A binding site that mixes carboxylates with exposed hydrophobic side chains poses a double problem: a binder must cover the nonpolar surface without burying charges that have no partner. The target here, a heavy metal-binding domain-containing protein from Carnobacteriaceae, presented such a site on a helix and neighbouring strands. The binder was an antibody Fv.

Target sequence: MMLLTTTEHVVGYTIQKYCDVVFGEMMGFVEGLVDVAMDETELSDIREAAYLEMCMKASDLDANGIIGIRVHYQLLACGKVFVSCCGTAVKIEKA

Starting design: VH: EVQLQQSGAELVKPGASVKLSCKASGYTFTWYMMHWVKQRPGRGLEWIGRISPMFGRTKYNLKFKSKATLTVDKPSSTAYMQLSSLTSEDSAVYYCARSPPRYSNPPDYWGQGTTLTVSS VL: QAVVTQESALTTSPGETVTLTCRSSTGAVNKGYYYNWVQEKPRHLFTGLIGGTSSRFPGVPARFSGSLIGNKAALTITGAQTEDEAIYFCALSRNFTMVFGGGTKLTVL

The predicted pose of the binder on its target:
């Protein structure tokens, strides 16, 4: 399981390796299809897809954690939204 | 190989609830979205909703919001759909289907379907 | 409410090129909606063919291609084969949601 945090450290774990900076990026729309439930935000879905892409890239580097995660949102023309997340892929072990 | 193994056929009475299962194998369960789709003879396919197994977040077709509840069990790589307050209109074949996390992709692999019959 | 419309049936012959079409009631071919194609063979054998309007999934034969033609999405089978006899569903998608068309039954004689 990939451990995700915005912090630089994980309590109870030590960093064994700094693998690389990883990114997840997703383009989506602020409006979805008309027929879906309105209690969920389109931005959350797009952000989570970007997170998942970042996790897959970290897994390709044999990482089991991503630290220092930052998320950026950019509104574009015609209702498009760009979501970018980044972090440092690391190998961690329980201390 | 990717497999989605669905639970067996169900025969239930109106007003009851049923919980259908879909066990995934051959891939990392949490990296793919899981969709549920309804098929009635001659009526094509209806998208019910989807769940992100990694985050537990759901999105429903408004038509099914009060009918279906989607959940997952990560340790067993199993997705569930509960259907409530069953009527004859709920008699159908129900499929689980996975999709890559890109929002533009349809389901690539489908389960074999579970037949639900709601009868007095 | 989006409505996705497909031909109900088409007939072709082995070796011929056939094009199935798909139109959305939104008319939004160029407005950030994606058209996807799914094949149903007998005994409920469903397979994704095309995602993102034009991208084939791995393992899908090269004779299948997706495109936009005017205000419609199109699935083209170049050199149809007898095993291509199936029902083809178009799905309009955006942000992890989808709406299916009624399906086109393709007969290959």
């Amino acid at each position: 399981m990939m451990l995700l945090t915005t912090t630089e450290h994980v309590v109870g774990y030590t960093i064994q390796k700094y693998c690389d900076v990883v990114f997840g990026e997703m383009m989506g729309f602020v409006e979805g299809l008309v027929d879906v439930a309105m209690d969920e935000t389109e931005l959350s879905d797009i952000r989570e897809a970007a997170y998942l892409e970042m996790c897959m890239k970290a897994s390709d580097l044999d990482a089991n954690g991503i630290i220092g995660i930052r998320v950026h949102y950019q509104l574009l023309a015609c209702g498009k939204v760009f979501v970018s997340c980044c972090g440092t892929a690391v190998k961690i072990e329980k201390a | 190989e990717v497999q989605l193994q669905q639970s067996g056929a169900e025969l239930v009475k109106p007003g009851a609830s049923v919980k259908l299962s879909c066990k995934a194998s051959g891939y990392t369960f949490t990296w793919y979205m899981m969709h549920w789709v309804k098929q009635r003879p001659g009526r094509g396919l209806e998208w019910i909703g989807r769940i992100s197994p990694m985050f537990g977040r759901t999105k429903y077709n408004l038509k099914f919001k009060s009918k279906a509840t989607l959940t997952v069990d990560k340790p067993s790589s199993t997705a569930y759909m509960q259907l409530s307050s069953l009527t004859s209109e709920d008699s159908a074949v129900y499929y689980c289907a996975r999709s890559p996390p890109r929002y533009s992709n349809p389901p690539d692999y489908w389960g074999q379907g579970t037949t639900l019959t709601v009868s007095s | 409410q989006a409505v996705v419309t497909q031909e109900s049936a088409l007939t072709t012959s082995p070796g011929e090129t056939v094009t199935l079409t798909c139109r959305s009631s939104t008319g939004a071919v160029n407005k950030g909606y994606y058209y996807n194609w799914v094949q149903e063979k007998p005994r409920h054998l469903f397979t994704g063919l095309i995602g993102g309007t034009s991208s084939r999934f791995p393992g899908v034969p090269a004779r299948f291609s997706g495109s936009l033609i005017g205000n419609k999405a199109a699935l083209t089978i170049t050199g149809a084969q007898t095993e291509d006899e199936a029902i083809y569903f178009c799905a309009l998608s955006r942000n992890f949601t989808m709406v299916f068309g009624g399906g086109t039954k393709l007969t290959v004689l």

All structures and outcomes came from computation, and none was measured experimentally. Numbering is sequential along each chain; binder residues are marked VH or VL, and unmarked residues belong to the target. Each trial modified the current lead, initially the starting design.

## Trial 1

For VH Arg57Gln + VL Phe96Met, the predicted effect on binding was unfavorable. VH Gln57 hydrogen-bonded to Ser44 and Asp45 but lacked the arginine's salt bridges to Asp45 and Glu48. VL Met96 stayed against Asp45 and lost Ala49. Either loss could have been responsible.

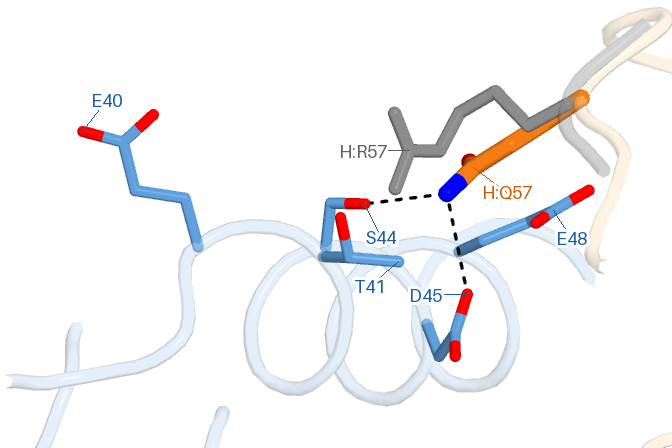
VH Arg57Gln near Ser44, Asp45 and Glu48, with the old side chain gray, the new one orange and target residues blue. Dashes in these pictures mark polar contacts in a single prediction; a bond that most other predictions lack is treated as absent in the text.

## Trial 2

VH Phe55Leu + VL Leu92Ala gave a binder predicted to bind more weakly than the current lead. The ring of VH Phe55 had rested on Glu48, which the smaller leucine only grazed. VL position 92 made no stable contact in either form.

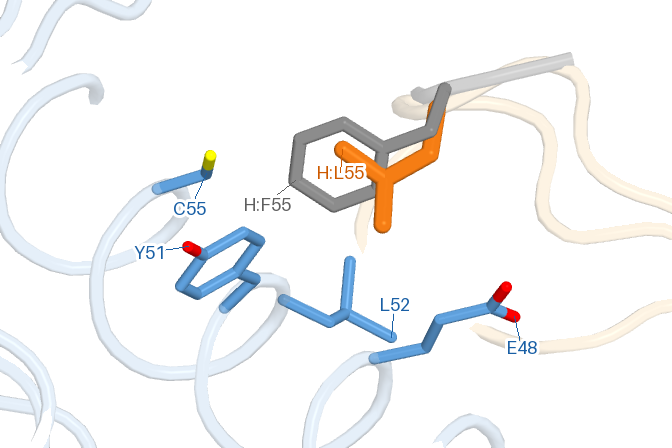
VH Phe55Leu near Glu48, Tyr51 and Leu52, with the old binder superimposed on the new pose.

## Trial 3

In the VH Thr58Ile + VH Tyr103Gly + VL Tyr33Phe variant, modelled binding was about as strong as in the current lead, which was retained. VH Thr58's hydrogen bond to Glu40, VH Tyr103's packing against Gly28 and VL Tyr33's faint contact with Leu33 all disappeared, suggesting that they contributed little.

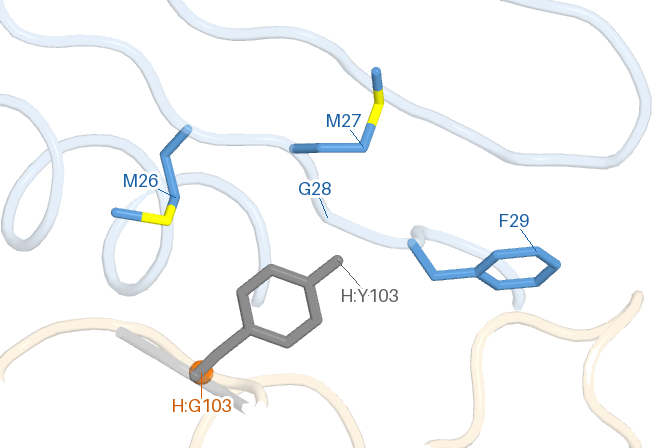
VH Tyr103Gly beside Met26 to Phe29.

## Trial 4

Introducing VL Phe96Ile decreased the predicted affinity. Phenylalanine had covered Asp45 and Ala49, whereas isoleucine scarcely reached Asp45. A new contact between VH Pro101 and Met56 did not compensate. A flat ring probably suited this stretch of helix better than a short, branched chain.

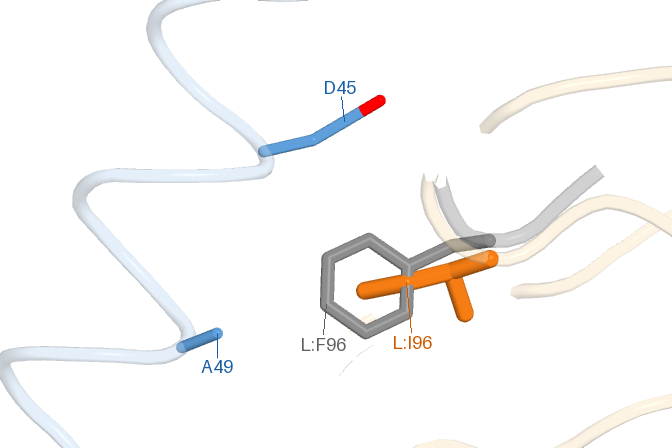
VL Phe96Ile near Asp45 and Ala49.

## Trial 5

VH Met33Tyr was predicted to benefit binding, and the variant became the current lead. Methionine had made no stable contact, but tyrosine packed against Leu52, plausibly filling space over that hydrophobic side chain. VH Trp31 also gained Cys55, and VH Pro101 gained Met56.

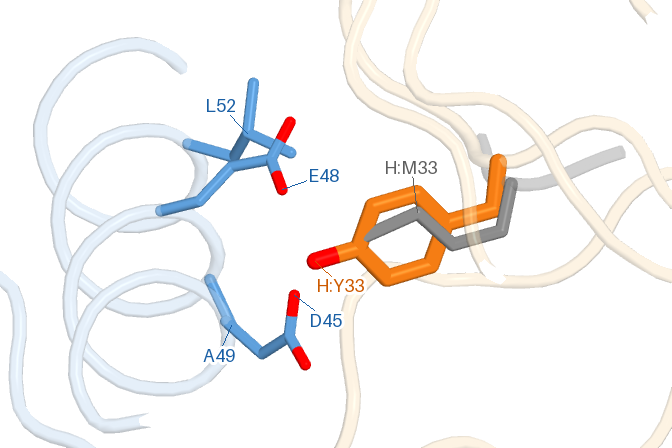
VH Met33Tyr near Glu48, Ala49 and Leu52.

## Trial 6

For VH Tyr33Phe + VH Ser52Ala + VH Tyr103Arg, the computed verdict was unfavorable. VH Phe33 kept Leu52 and added Ala49, while VH Ala52, like serine, only brushed Glu48. VH Arg103 kept Met26 and exchanged Gly28 for packing and a backbone hydrogen bond at Met27. These contacts did not explain the decline.

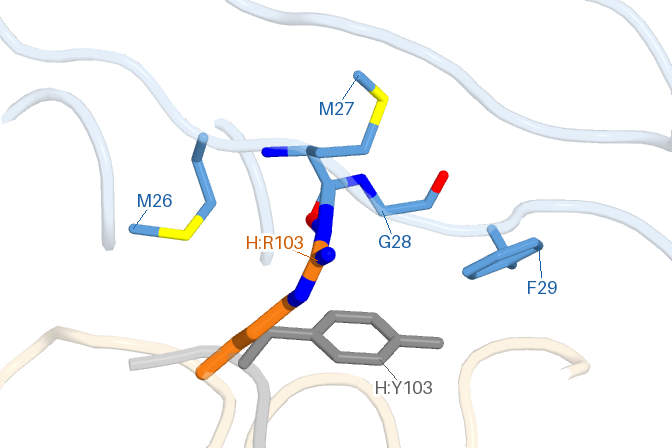
VH Tyr103Arg beside Met26 to Phe29.

## Trial 7

With VH Lys59Pro, the binder was expected to bind about as strongly as the current lead, which stood. The lysine's salt bridge to Asp45 vanished, perhaps tolerably because VH Arg50 and VH Arg57 already paired with that carboxylate.

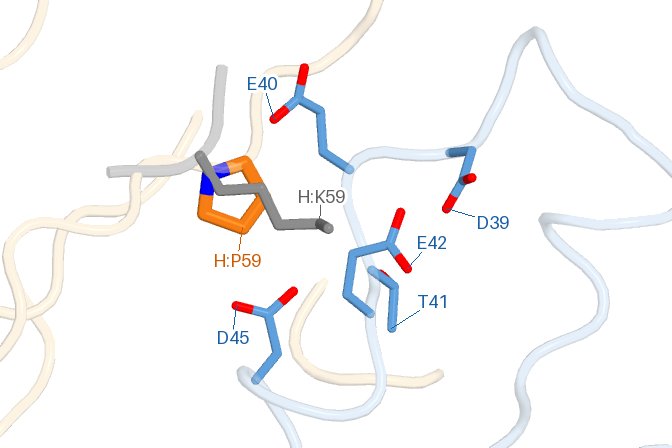
VH Lys59Pro near Glu40, Glu42 and Asp45.

## Trial 8

In the VH Tyr33Phe + VL Tyr33Met + VL Val99Gly variant, predicted binding was weaker. VH Phe33 still packed against Leu52, neither new VL residue held a target contact, and VH Phe55 lost Leu52. Both variants lacking the VH Tyr33 hydroxyl had now fared worse, but neither isolated its role.

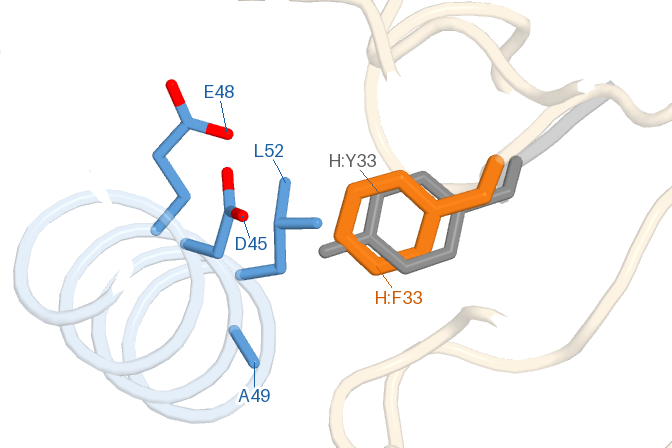
VH Tyr33Phe near Ala49 and Leu52.

## Trial 9

Introducing VH Phe55Leu + VL Phe96Trp lowered the computed affinity. VH Leu55 kept Glu48 but gave up Tyr51 and Leu52, and VH Arg57 lost its salt bridge to Glu48. VL Trp96 added Met26 to the phenylalanine's contacts with Asp45, Ile46 and Ala49. Reduced coverage at VH position 55 was a plausible cause, although tryptophan was not tested alone.

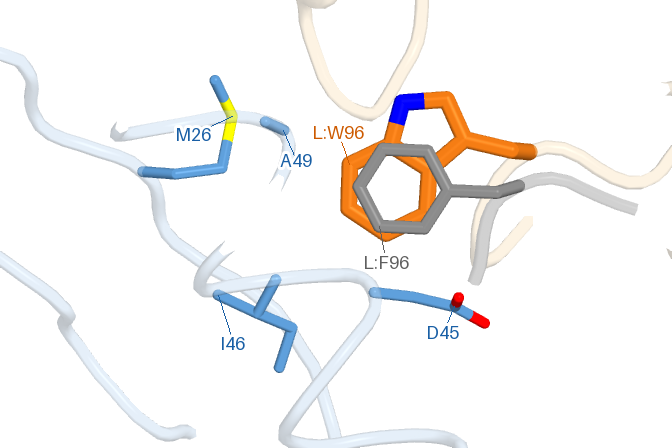
VL Phe96Trp near Met26, Asp45, Ile46 and Ala49.

## Trial 10

VH Tyr103Lys + VL Thr26Asp + VL Arg94Lys was predicted to be roughly neutral and was not kept. VH Lys103 largely gave up the tyrosine's packing on Met26 and Gly28. VL Lys94 traded packing on Phe29 and Leu33 for a salt bridge to Glu31, and VL position 26 stayed out of contact.

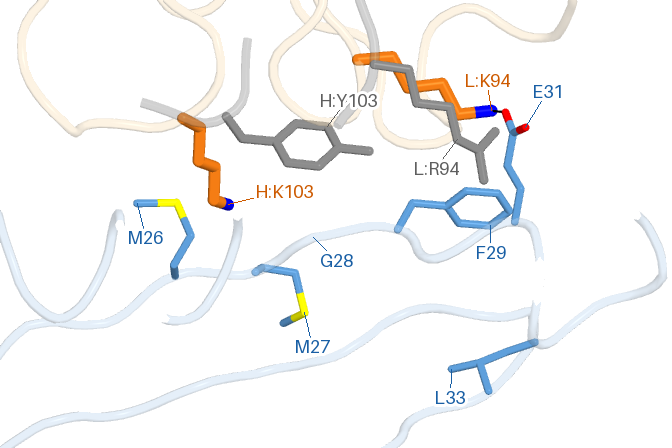
VH Tyr103Lys and VL Arg94Lys near Met26, Phe29, Glu31 and Leu33.

## Trial 11

For VH Thr30Phe, the modelled verdict was about neutral, and the current lead remained. Both side chains merely skimmed Leu52, so the added ring apparently found little to cover.

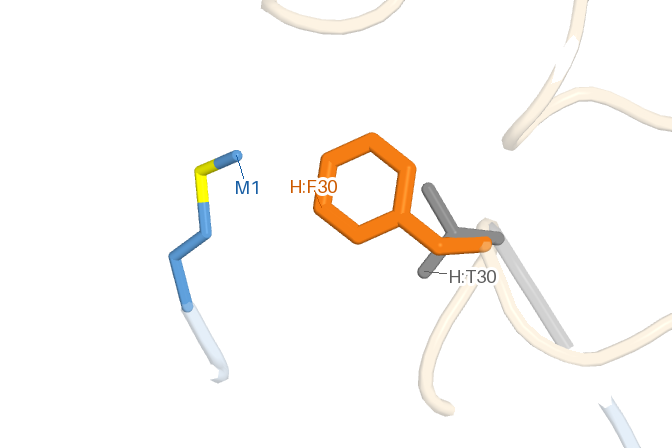
VH Thr30Phe near Met1.

## Trial 12

VH Ser52Thr + VL Lys31Glu yielded a binder predicted to bind more strongly, and both mutations were carried forward. VH Thr52 packed against Glu48 and hydrogen-bonded to it, where serine had hardly touched. VL Lys31 had only grazed Phe29; glutamate packed against it and formed a salt bridge with Lys80, plausibly replacing repulsion with attraction. The two contributions could not be separated.

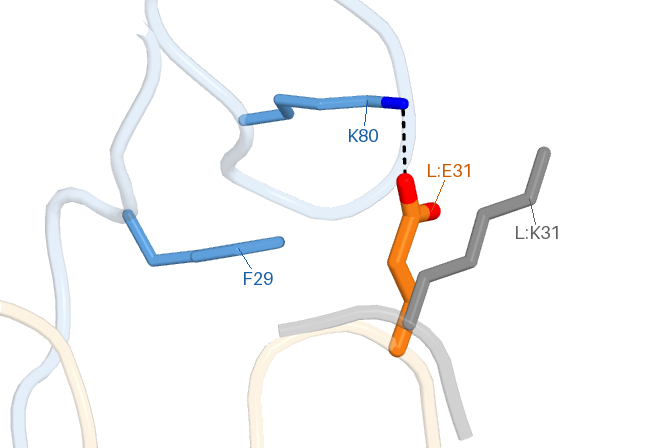
VL Lys31Glu near Phe29 and Lys80.

## Trial 13

In the VH Trp31Phe + VH Pro106Ala + VL Arg94Lys variant, computed binding was stronger, making it the current lead. VH Phe31 kept Cys55, Met56 and Ser59 and exchanged Leu52 for Met2. VL Lys94 again traded packing for a salt bridge to Glu31, while VH position 106 remained out of contact. The pose shifted, bringing VH Tyr32 onto Met56 and letting VH Tyr33 hydrogen-bond to the Ala49 backbone, so the gain may have reflected the overall fit.

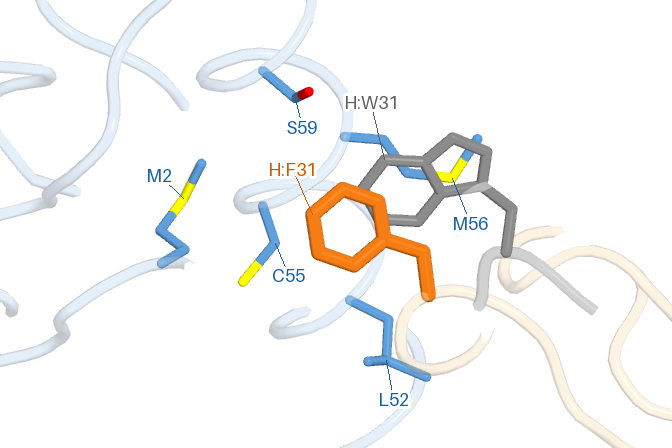
VH Trp31Phe near Met2, Cys55, Met56 and Ser59.

## Trial 14

Introducing VH Tyr32Ser + VH Pro101Ala + VL Gly32Tyr sharply decreased the predicted affinity. VH Ser32 lost Met56, and VH Ala101 kept only Leu52 from the proline's contacts with Ala49, Leu52, Glu53 and Met56. VL Tyr32 packed against Phe29 and Lys80, but VL Glu31 lost Phe29. Uncovering the helix around Met56 probably contributed, though no mutation was isolated.

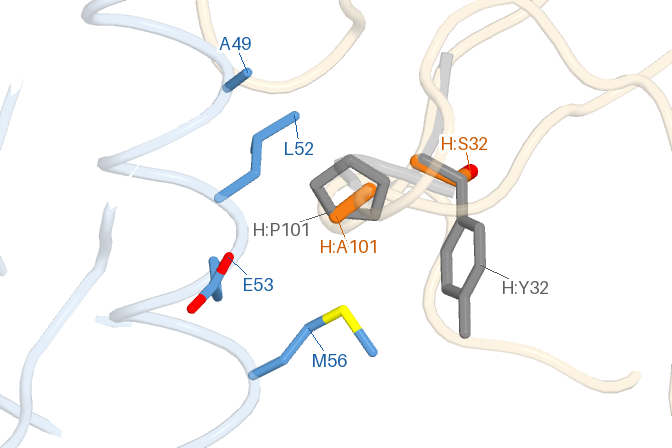
VH Pro101Ala and VH Tyr32Ser near Ala49, Leu52, Glu53 and Met56.

## Trial 15

VH Tyr33Val was predicted to be detrimental to binding. Valine hardly reached Leu52 and could not hydrogen-bond to the Ala49 backbone. VH Arg50 also lost its salt bridge to Asp45, and VH Thr52 its hold on Glu48, suggesting that the tyrosine had supported neighbouring contacts.

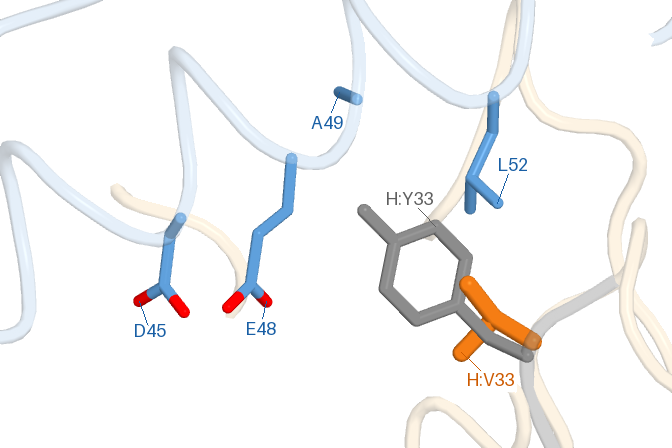
VH Tyr33Val near Asp45, Glu48, Ala49 and Leu52.

## Trial 16

For VH Thr30Asp + VH Met54Gln + VH Arg102Lys, the predicted verdict was favorable, and all three were kept. VH Gln54 retained Leu52 and added a hydrogen bond to the Met2 backbone, while VH Asp30 stayed peripheral. VH Lys102 lacked the arginine's salt bridge to Glu53 and hydrogen bond to the Glu25 backbone, and VH Tyr33 lost its bond to Ala49. The glutamine's new bond, with added packing by VH Thr52 and VH Phe55 on Leu52, may have outweighed these losses.

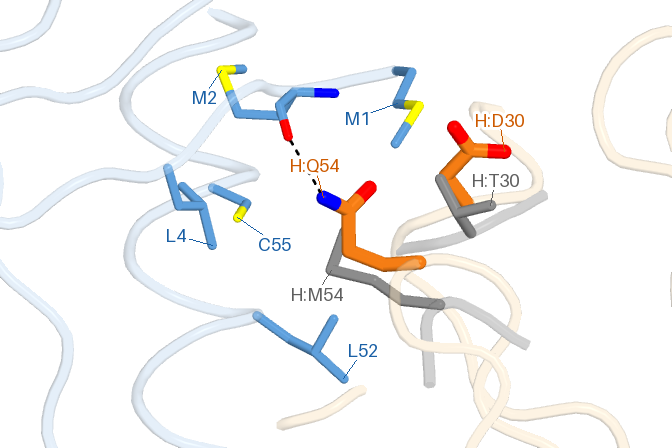
VH Met54Gln and VH Thr30Asp near Met1, Met2, Leu4 and Leu52.

## The final design and the target's preferences

The best design was that of trial 16, with a confidently modelled interface and far stronger predicted binding than the start. It carried VH Thr30Asp + Trp31Phe + Met33Tyr + Ser52Thr + Met54Gln + Arg102Lys + Pro106Ala and VL Lys31Glu + Arg94Lys.

Final sequence: VH: EVQLQQSGAELVKPGASVKLSCKASGYTFDFYYMHWVKQRPGRGLEWIGRITPQFGRTKYNLKFKSKATLTVDKPSSTAYMQLSSLTSEDSAVYYCARSPPKYSNAPDYWGQGTTLTVSS VL: QAVVTQESALTTSPGETVTLTCRSSTGAVNEGYYYNWVQEKPRHLFTGLIGGTSSRFPGVPARFSGSLIGNKAALTITGAQTEDEAIYFCALSKNFTMVFGGGTKLTVL

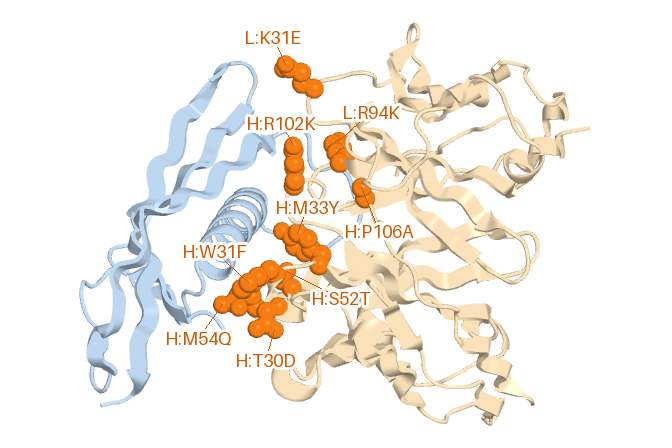
The final complex, with the target pale blue, the binder pale orange and side chains that differ from the start as orange spheres.

The predictions favored rings along the target helix: VH Tyr33 and VH Phe55 over Leu52, VH Phe31, VH Tyr32 and VH Pro101 around Met56, and VL Phe96 over Asp45 to Ala49. Single mutations supported VH Tyr33 and VL Phe96 directly; the other preferences rested on combined mutations and modelled contacts.

Around this core, the models favored positive charge from VH Arg50 and VH Arg57 at Asp45 and Glu48, negative charge from VL Glu31 at Lys80, and hydrogen-bonding side chains at VH positions 52 and 54. VH positions 30, 59 and 103 appeared tolerant. The predictions argued chiefly against replacing the core rings with smaller, non-aromatic side chains, and gave no support to neutralizing VH Arg57.